The problem at this site is how to fit one binding surface to a patchwork of charged and oily side chains. The target, sarcosine oxidase subunit gamma from Hellea sp., presents a helix with lysines beside an isoleucine, loops with exposed tyrosine and backbone, and strands bearing both charges. Burying such groups costs them their water, so a binder must offer suitable partners in return.

The binder is a nanobody. Structures and binding effects here all come from a computer model's assessment of the interface, and none is measured.

Target: MPNLNKKTAINKYRKTFKNIEIYEGPPEEIISLSSSLNDVEAFKIKFKSIFGIYPPKPNEMKDFKDGQVLWSGQGQYFLFMNTDDQYLDTRIAKEFDGTAYSTLQSDAWATIIIEGSEIFKLLERTISLDLFNAEDYYASRTISFHVSVIVIKLNKNKVKIITPRTSSNSFLEALVQTATNVSLPCPKSGSIS

Starting nanobody: QVQLQESGGGLVQAGGSLRLSCAVSGSSVSRFDMDWYRQAPGKQRELVASLEKGGSGIYADSVKGRFTITRDNAKNTVYLQMNSLKPEDTAVYYCHAQLKRSNYPEYIKNYWGQGTQVTVSS

Predicted starting complex, target first:
Amino acid sequence: MPNLNKKTAINKYRKTFKNIEIYEGPPEEIISLSSSLNDVEAFKIKFKSIFGIYPPKPNEMKDFKDGQVLWSGQGQYFLFMNTDDQYLDTRIAKEFDGTAYSTLQSDAWATIIIEGSEIFKLLERTISLDLFNAEDYYASRTISFHVSVIVIKLNKNKVKIITPRTSSNSFLEALVQTATNVSLPCPKSGSIS
Amino acid sequence: QVQLQESGGGLVQAGGSLRLSCAVSGSSVSRFDMDWYRQAPGKQRELVASLEKGGSGIYADSVKGRFTITRDNAKNTVYLQMNSLKPEDTAVYYCHAQLKRSNYPEYIKNYWGQGTQVTVSS
């Protein structure tokens, strides 16, 4: 009997539009971390003890040994970890010992990667933020296609978008339509019949 | 290249004080987040004090109010002042420097000293 116990939010979608590729992010666990605001220094030292780095500043993502951590709001963070540890959220909560709370949220979110040499042709029509000029690992909440998303510039050729799982298929459809449109031949001097 | 050398450890009676030093060579101490870790026999290495570049010291609960981390840029040295020492503070103490980068690369440079023994007798 086949074990069909998990479907990804957008069914491992992947499509290439000339020099733009859109695909579902790789499997990873997503943990929401909420810091206690009544002792910020206790949280910071615990965070560094656990992950080896200070917490990210506003609008920032950081790497650590076992993944990435994203600032998502005042005292709010997402952890992205590629691990099979089914007790991950419990272990993290125990280590913070009341200075922060953690919740496994992998099933609440979908991740979409936009990658390629021409992704900003798509992104400038999709995201109102100035991602082209942003530094790598810049991250922000924004509205795109009427969906509240988090956008992360991973590098000059790669952006990650985090959407609510429940909105992920409609968001993907809009994104794909826009990518199709920017990949069509332009009627100006560069037109191809 | 970058090297960290700890000194100032030793044997001290409970309630006493010690000042550890970490001399940095090969780069300016001002470029780093500076930390003190300790490792007691049979235990994992734990962070006890941290001084972010441009910031003030922050401390583990077990040492808060008793330990103070400071930086002297002119001597290119970081200090850990340890007051009201307890037998539980007995450990090898390690200086650690972490290079902070503005472009957030996947790899952070970490430098460790060789450690200095602190023994607190009851």

Numbering runs sequentially along each chain, not by an antibody scheme. Every substitution is made in the incumbent, the best binder so far.

## Trial 1: L51F

Should L51F go into the affinity-maturation round?

Result: No; it is predicted to undermine binding severely. Binder L51, in CDR2, only grazes target Y54, and with phenylalanine the model cannot settle on a complex. So slight a contact explains little; the ring may disturb the loop itself.

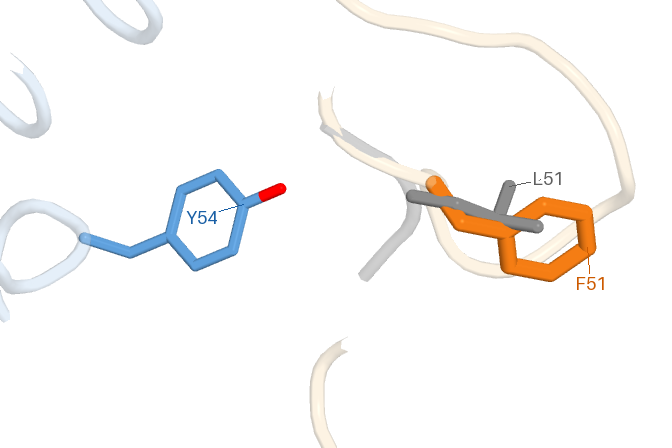
L51F laid onto the earlier pose near target Y54, with the old side chain gray, the new one orange and target residues blue. Throughout, dashed lines are the polar contacts of just the one model drawn; the text follows the consensus of the predictions, so the two can differ.

## Trial 2: Y104K

Does Y104K weaken or strengthen predicted binding?

Result: It strengthens it. The CDR3 tyrosine rests against target Y137. Lysine keeps that contact and adds a salt bridge to target D136, plausibly because it pairs a hydrocarbon stem with a charged tip. Binder N103 also gains contact with target E60. This variant becomes the incumbent.

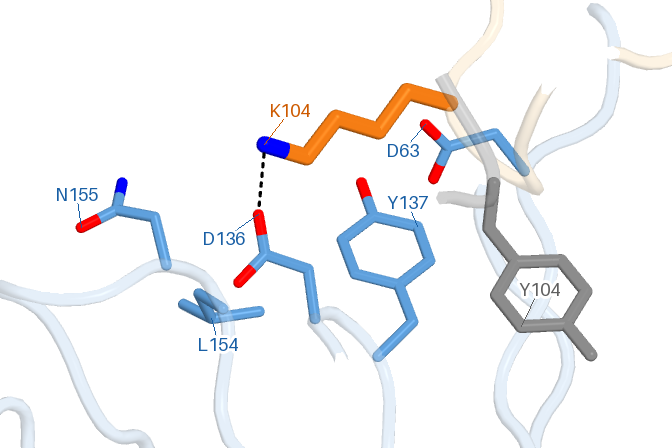
Y104K near target D136 and Y137, with the old binder laid onto the new pose.

## Trial 3: S50W

Would the S50W variant be preferred over the incumbent for engaging the target?

Result: No, the incumbent is predicted to bind far better. Binder S50, in CDR2, hydrogen-bonds to target Y54. Tryptophan yields no reliable complex, probably because it removes the hydroxyl and crowds the site.

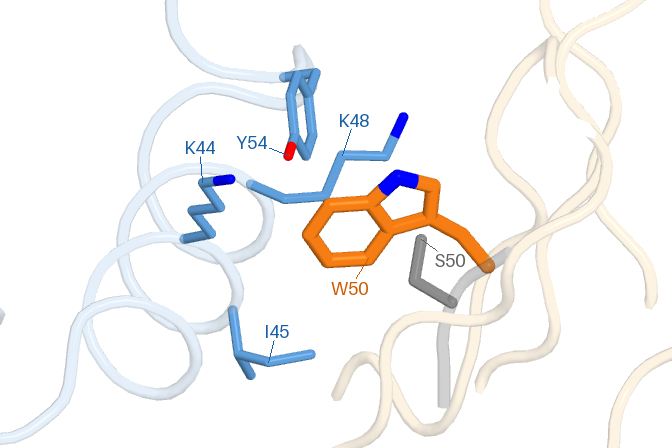
S50W among target K44, I45, K48 and Y54.

## Trial 4: S50L

Is predicted binding better after S50L, or not?

Result: Not. It is much worse. Leucine lies against target I45, K48 and Y54 but cannot replace serine's hydrogen bond. Binder L47 loses touch with target S49, and binder E52 loses its backbone hydrogen bond to target Y54. Added nonpolar contact apparently cannot repay these losses.

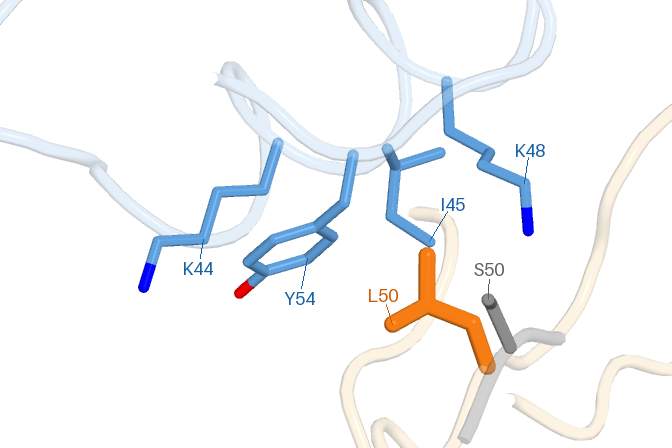
S50L among target K44, I45, K48 and Y54.

## Trial 5: S50A, I58T, Y59W

Should S50A, I58T and Y59W go forward together?

Result: No; they are predicted to undermine binding badly. Alanine touches target I45 but gives up the bond to Y54. Binder I58 spans target E41, K44, I45 and Y54, whereas threonine reaches only I45. Position 59 skims target I45 with either ring. Binder Q98 also loses its hydrogen bond to the target G52 backbone. The blame cannot be divided among these CDR2 substitutions.

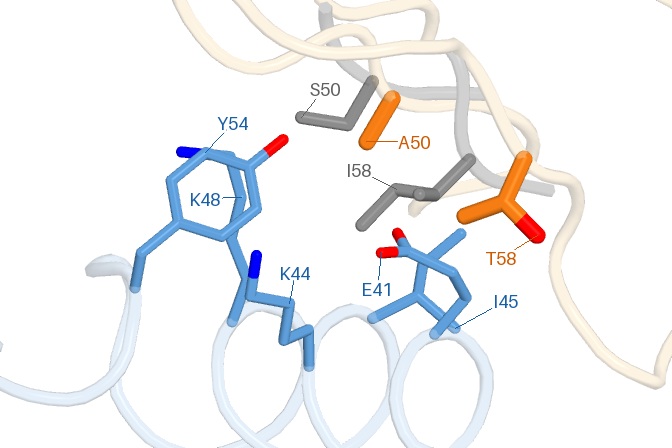
I58T and S50A near target E41, K44, I45, K48 and Y54.

## Trial 6: D33H, S50A, E52D

Do D33H, S50A and E52D weaken or strengthen modelled binding?

Result: They weaken it greatly, leaving no dependable pose. All three original residues meet target Y54: D33, in CDR1, by packing, S50 by a hydrogen bond, and E52 by packing and a backbone hydrogen bond. Binder E52 also pairs with target K44 and K57, which a shorter aspartate may struggle to reach. No single cause is isolated.

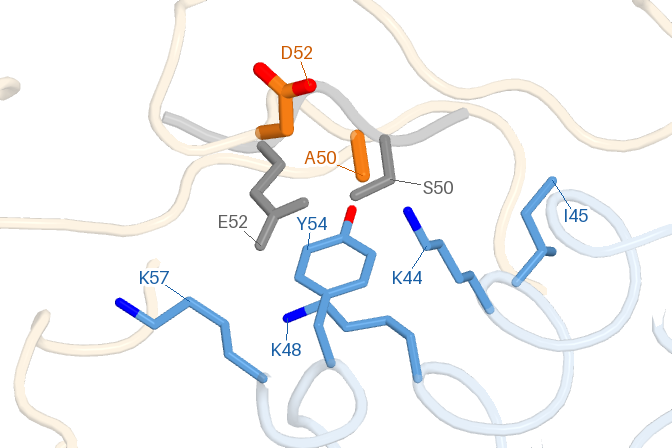
E52D and S50A near target K44, K48, Y54 and K57.

## Trial 7: E52N, Y59G, K104R

Would a variant with E52N, Y59G and K104R be preferred over the incumbent?

Result: No, the incumbent is expected to bind far better, and the variant finds no convincing placement. Asparagine removes the charge facing target K44 and K57, while glycine removes a ring at the fringe of target I45 and may loosen CDR2. Arginine keeps the charge that suits target D136, but cannot be judged separately.

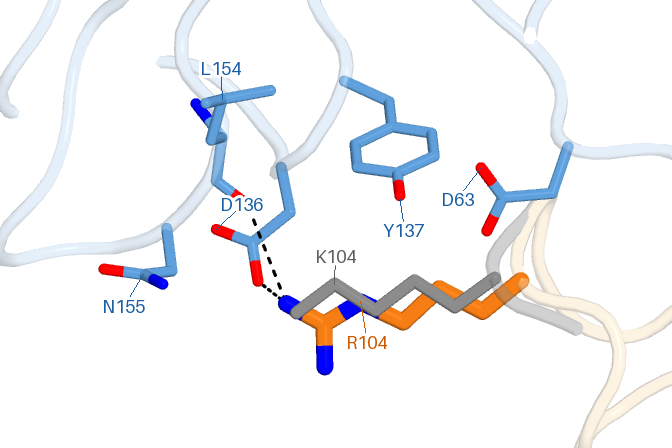
K104R near target D63, D136 and Y137.

## Trial 8: D35N, L51Q, I58F

Is computed binding better after D35N, L51Q and I58F, or not?

Result: Not. It is far worse, with no trustworthy complex. Asparagine neutralizes binder D35, the CDR1 salt-bridge partner of target K48. Glutamine makes position 51 polar, and phenylalanine puts a broad ring where isoleucine fits against the target helix and Y54. Any of these could contribute.

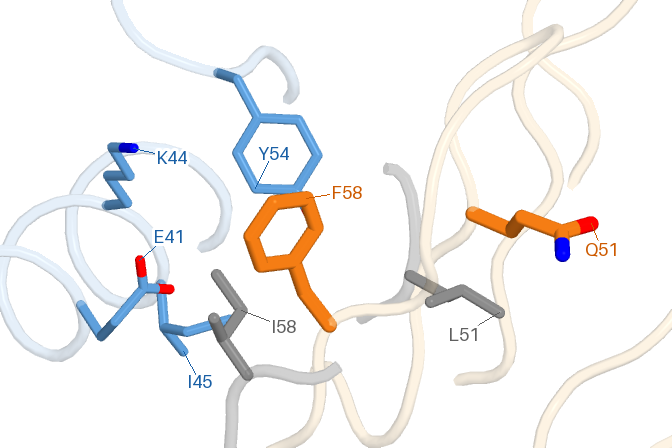
I58F and L51Q near target E41, K44, I45 and Y54.

## Trial 9: N103G

Should N103G go into the affinity-maturation round?

Result: Yes; it is predicted to boost binding. The CDR3 asparagine hydrogen-bonds to target E60 and the M61 and D63 backbones, and touches K62 and Y137. Glycine holds no lasting contact. Elsewhere, binder L47 gains a backbone hydrogen bond to target S49 and binder K64 pairs with target E41, while binder D33 and E52 give up interactions around target Y54 and K44.

These exchanges do not readily explain the gain; glycine may let the loop adopt an easier shape. This variant becomes the incumbent.

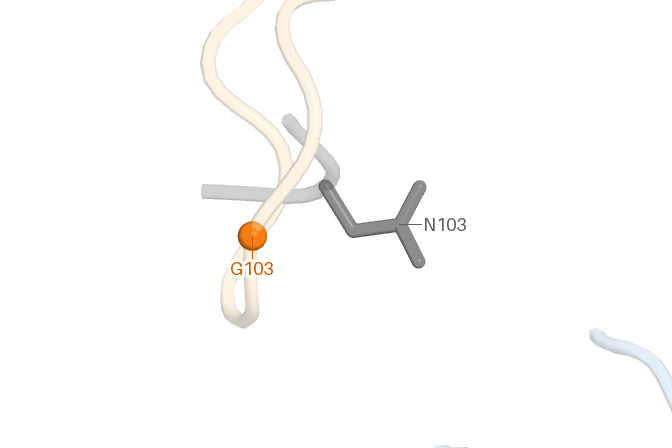
N103G with the old binder laid onto the new pose and no target residue close enough to draw.

## Trial 10: S102G

Does S102G weaken or strengthen predicted binding?

Result: It weakens it. Neither residue has a persistent target contact at this CDR3 position, so the effect is presumably indirect. Binder D33 and E52 recover their interactions, but binder L47 loses its bond to target S49, and binder K104 loses a salt bridge to target E60.

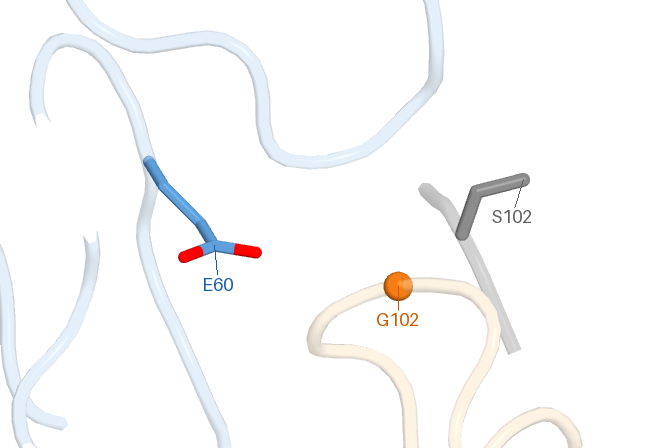
S102G near target E60, with the old binder laid onto the new pose.

## Trial 11: I58V

Would the I58V variant be preferred over the incumbent?

Result: No, the incumbent is predicted to bind better. Valine, one carbon smaller, still meets target E41 and I45 but no longer reaches Y54. The pose moves, reversing the exchanges elsewhere that accompanied N103G. Isoleucine's extra reach seems useful for spanning the helix and loop.

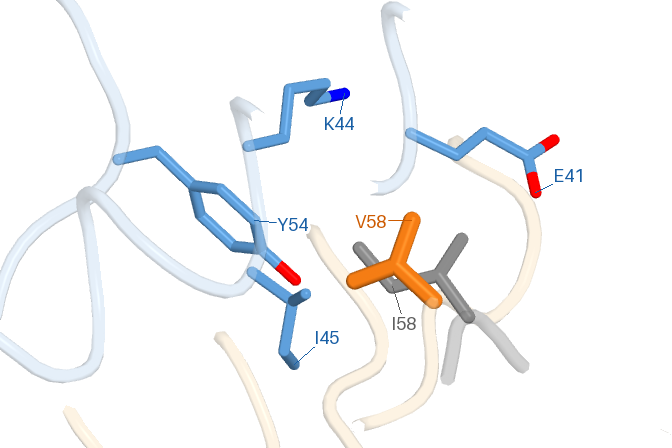
I58V among target E41, K44, I45 and Y54.

## Trial 12: D35Q

Is predicted binding better after D35Q, or not?

Result: Not. It is much worse, and the model cannot place the binder with confidence. Glutamine is longer than aspartate and neutral, so it cannot form the salt bridge to target K48. That charge pair is probably an anchor.

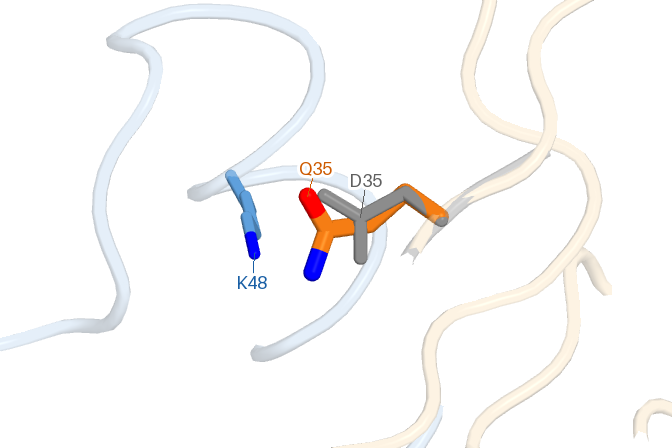
D35Q laid onto the earlier pose near target K48.

## Trial 13: Q98H

Should Q98H be carried forward?

Result: No; it is predicted to undermine binding sharply. Binder Q98, in CDR3, hydrogen-bonds to the target G52 backbone. Histidine instead leans on target I53, the pose changes, and binder K104 loses its salt bridge to target E60 and its packing against D136. A rigid ring may be unable to reproduce the flexible amide's geometry.

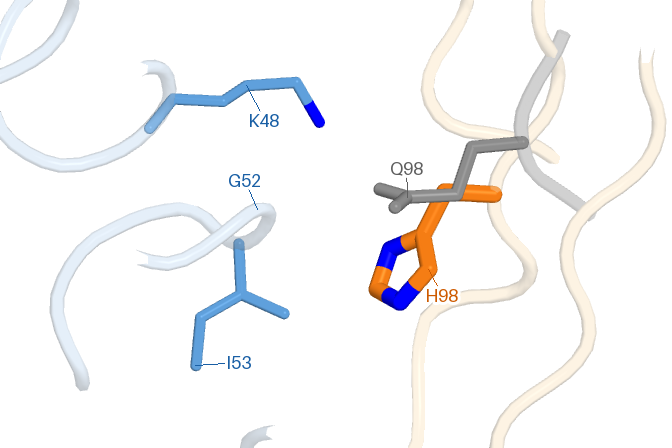
Q98H near target K48, G52 and I53.

## Trial 14: Q98W

Does Q98W weaken or strengthen modelled binding?

Result: It weakens it greatly, and no credible complex emerges. Like histidine, tryptophan can donate a hydrogen bond, but the target G52 backbone seems to need a slimmer, more adaptable donor.

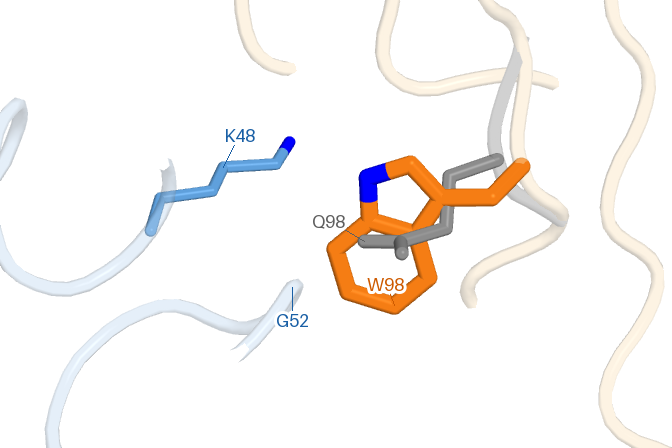
Q98W laid onto the earlier pose near target K48 and G52.

## Trial 15: S50R

Would the S50R variant be preferred over the incumbent?

Result: No, the incumbent is expected to bind far better, and the variant's pose is unresolved. Arginine replaces the small partner of target Y54 with a long cation near target K44 and K48. Repulsion may contribute, but neutral replacements also fare badly, pointing to the lost hydroxyl as a shared cause.

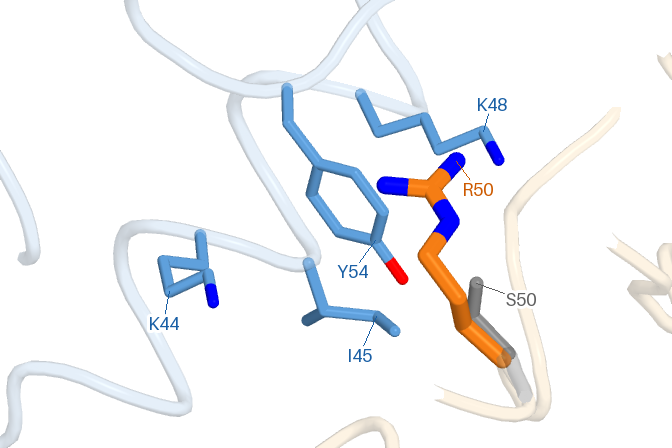
S50R laid onto the earlier pose near target K44, I45, K48 and Y54.

## Trial 16: K100D, S102G, K109T

Is predicted binding better after K100D, S102G and K109T, or not?

Result: Better, yes. Binder K100 sits near the like-charged target K62, and aspartate turns that repulsion into a salt bridge. Binder G102 just brushes target E60, and position 109 has no stable contact before or after. Binder D33 and E52 regain their interactions around target Y54 and K44, while the bonds from binder L47 to target S49 and binder K64 to target E41 lapse.

Charge reversal is the likeliest explanation, especially as S102G alone is unfavorable, but it is never tested separately. All three CDR3 substitutions enter the incumbent.

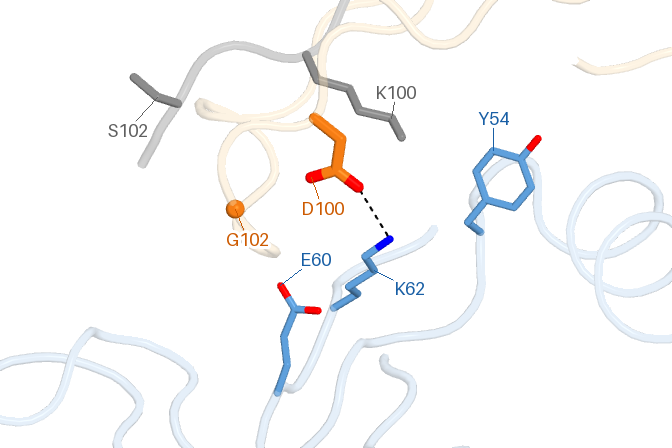
K100D and S102G near target Y54, E60 and K62.

## Trial 17: D35W

Should D35W go into the affinity-maturation round?

Result: No; it is predicted to undermine binding severely, leaving no well-defined complex. Tryptophan adds bulk and, like glutamine, denies target K48 its counter-charge, reinforcing the case for an acid here.

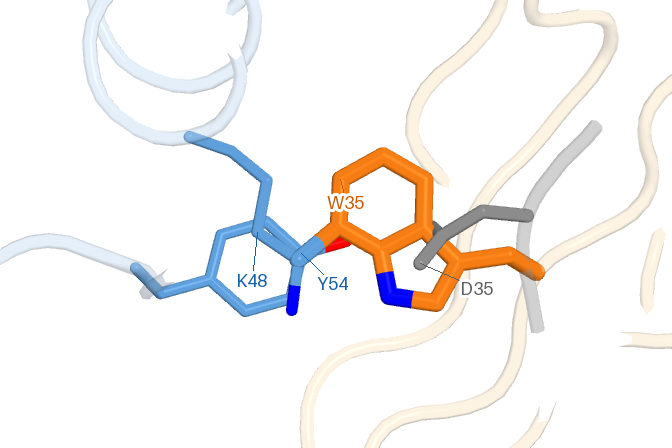
D35W near target K48 and Y54.

## Trial 18: S50L, Y59W, G103S

Do S50L, Y59W and G103S weaken or strengthen predicted binding?

Result: They weaken it greatly. Serine keeps the backbone hydrogen bond that binder G103 now makes with target D63, and adds contacts to target E60, M61, K62 and Y137. Position 59 remains peripheral. Leucine again forfeits the bond to target Y54, and binder I58 loses target K44 and Y54. S50L, very unfavorable alone, is the main suspect, though the others are not cleared.

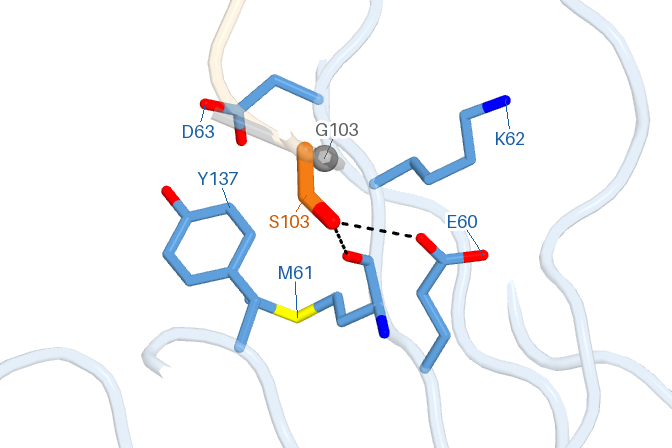
G103S near target E60, M61, K62, D63 and Y137.

## What the target wants

The best design is the trial 16 variant, carrying K100D, S102G, N103G, Y104K and K109T. It has a confidently modelled interface and is predicted to bind far better than the start.

Final nanobody: QVQLQESGGGLVQAGGSLRLSCAVSGSSVSRFDMDWYRQAPGKQRELVASLEKGGSGIYADSVKGRFTITRDNAKNTVYLQMNSLKPEDTAVYYCHAQLDRGGKPEYITNYWGQGTQVTVSS

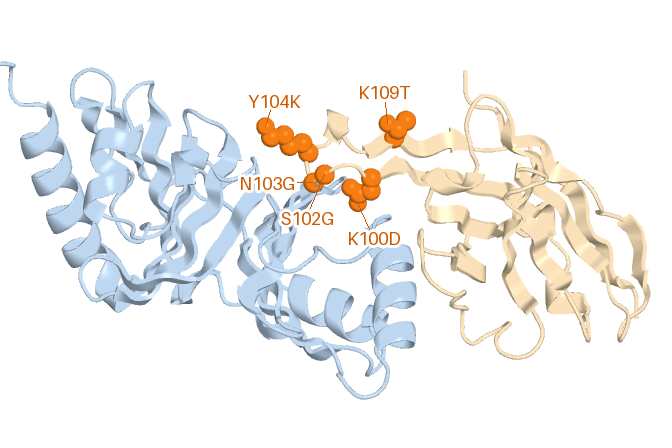
The whole final complex, with the target pale blue, the binder pale orange and side chains that differ from the start as orange spheres.

The predictions favor keeping the core: an acid at binder 35 for target K48, a small hydroxyl at 50 for target Y54, a flexible amide at 98 for the target G52 backbone, and isoleucine at 58 against the helix and Y54. Binder L47, D33 and E52 complete this surface, though none is tested alone.

In CDR3, they favor complementary charge and a compliant backbone: lysine at 104 for target D136 and Y137, glycine at 103, and probably aspartate at 100 for target K62. They disfavor bulky replacements at binder 35, 50, 51 and 98, shortening I58, and trading a well-placed polar bond for extra nonpolar contact.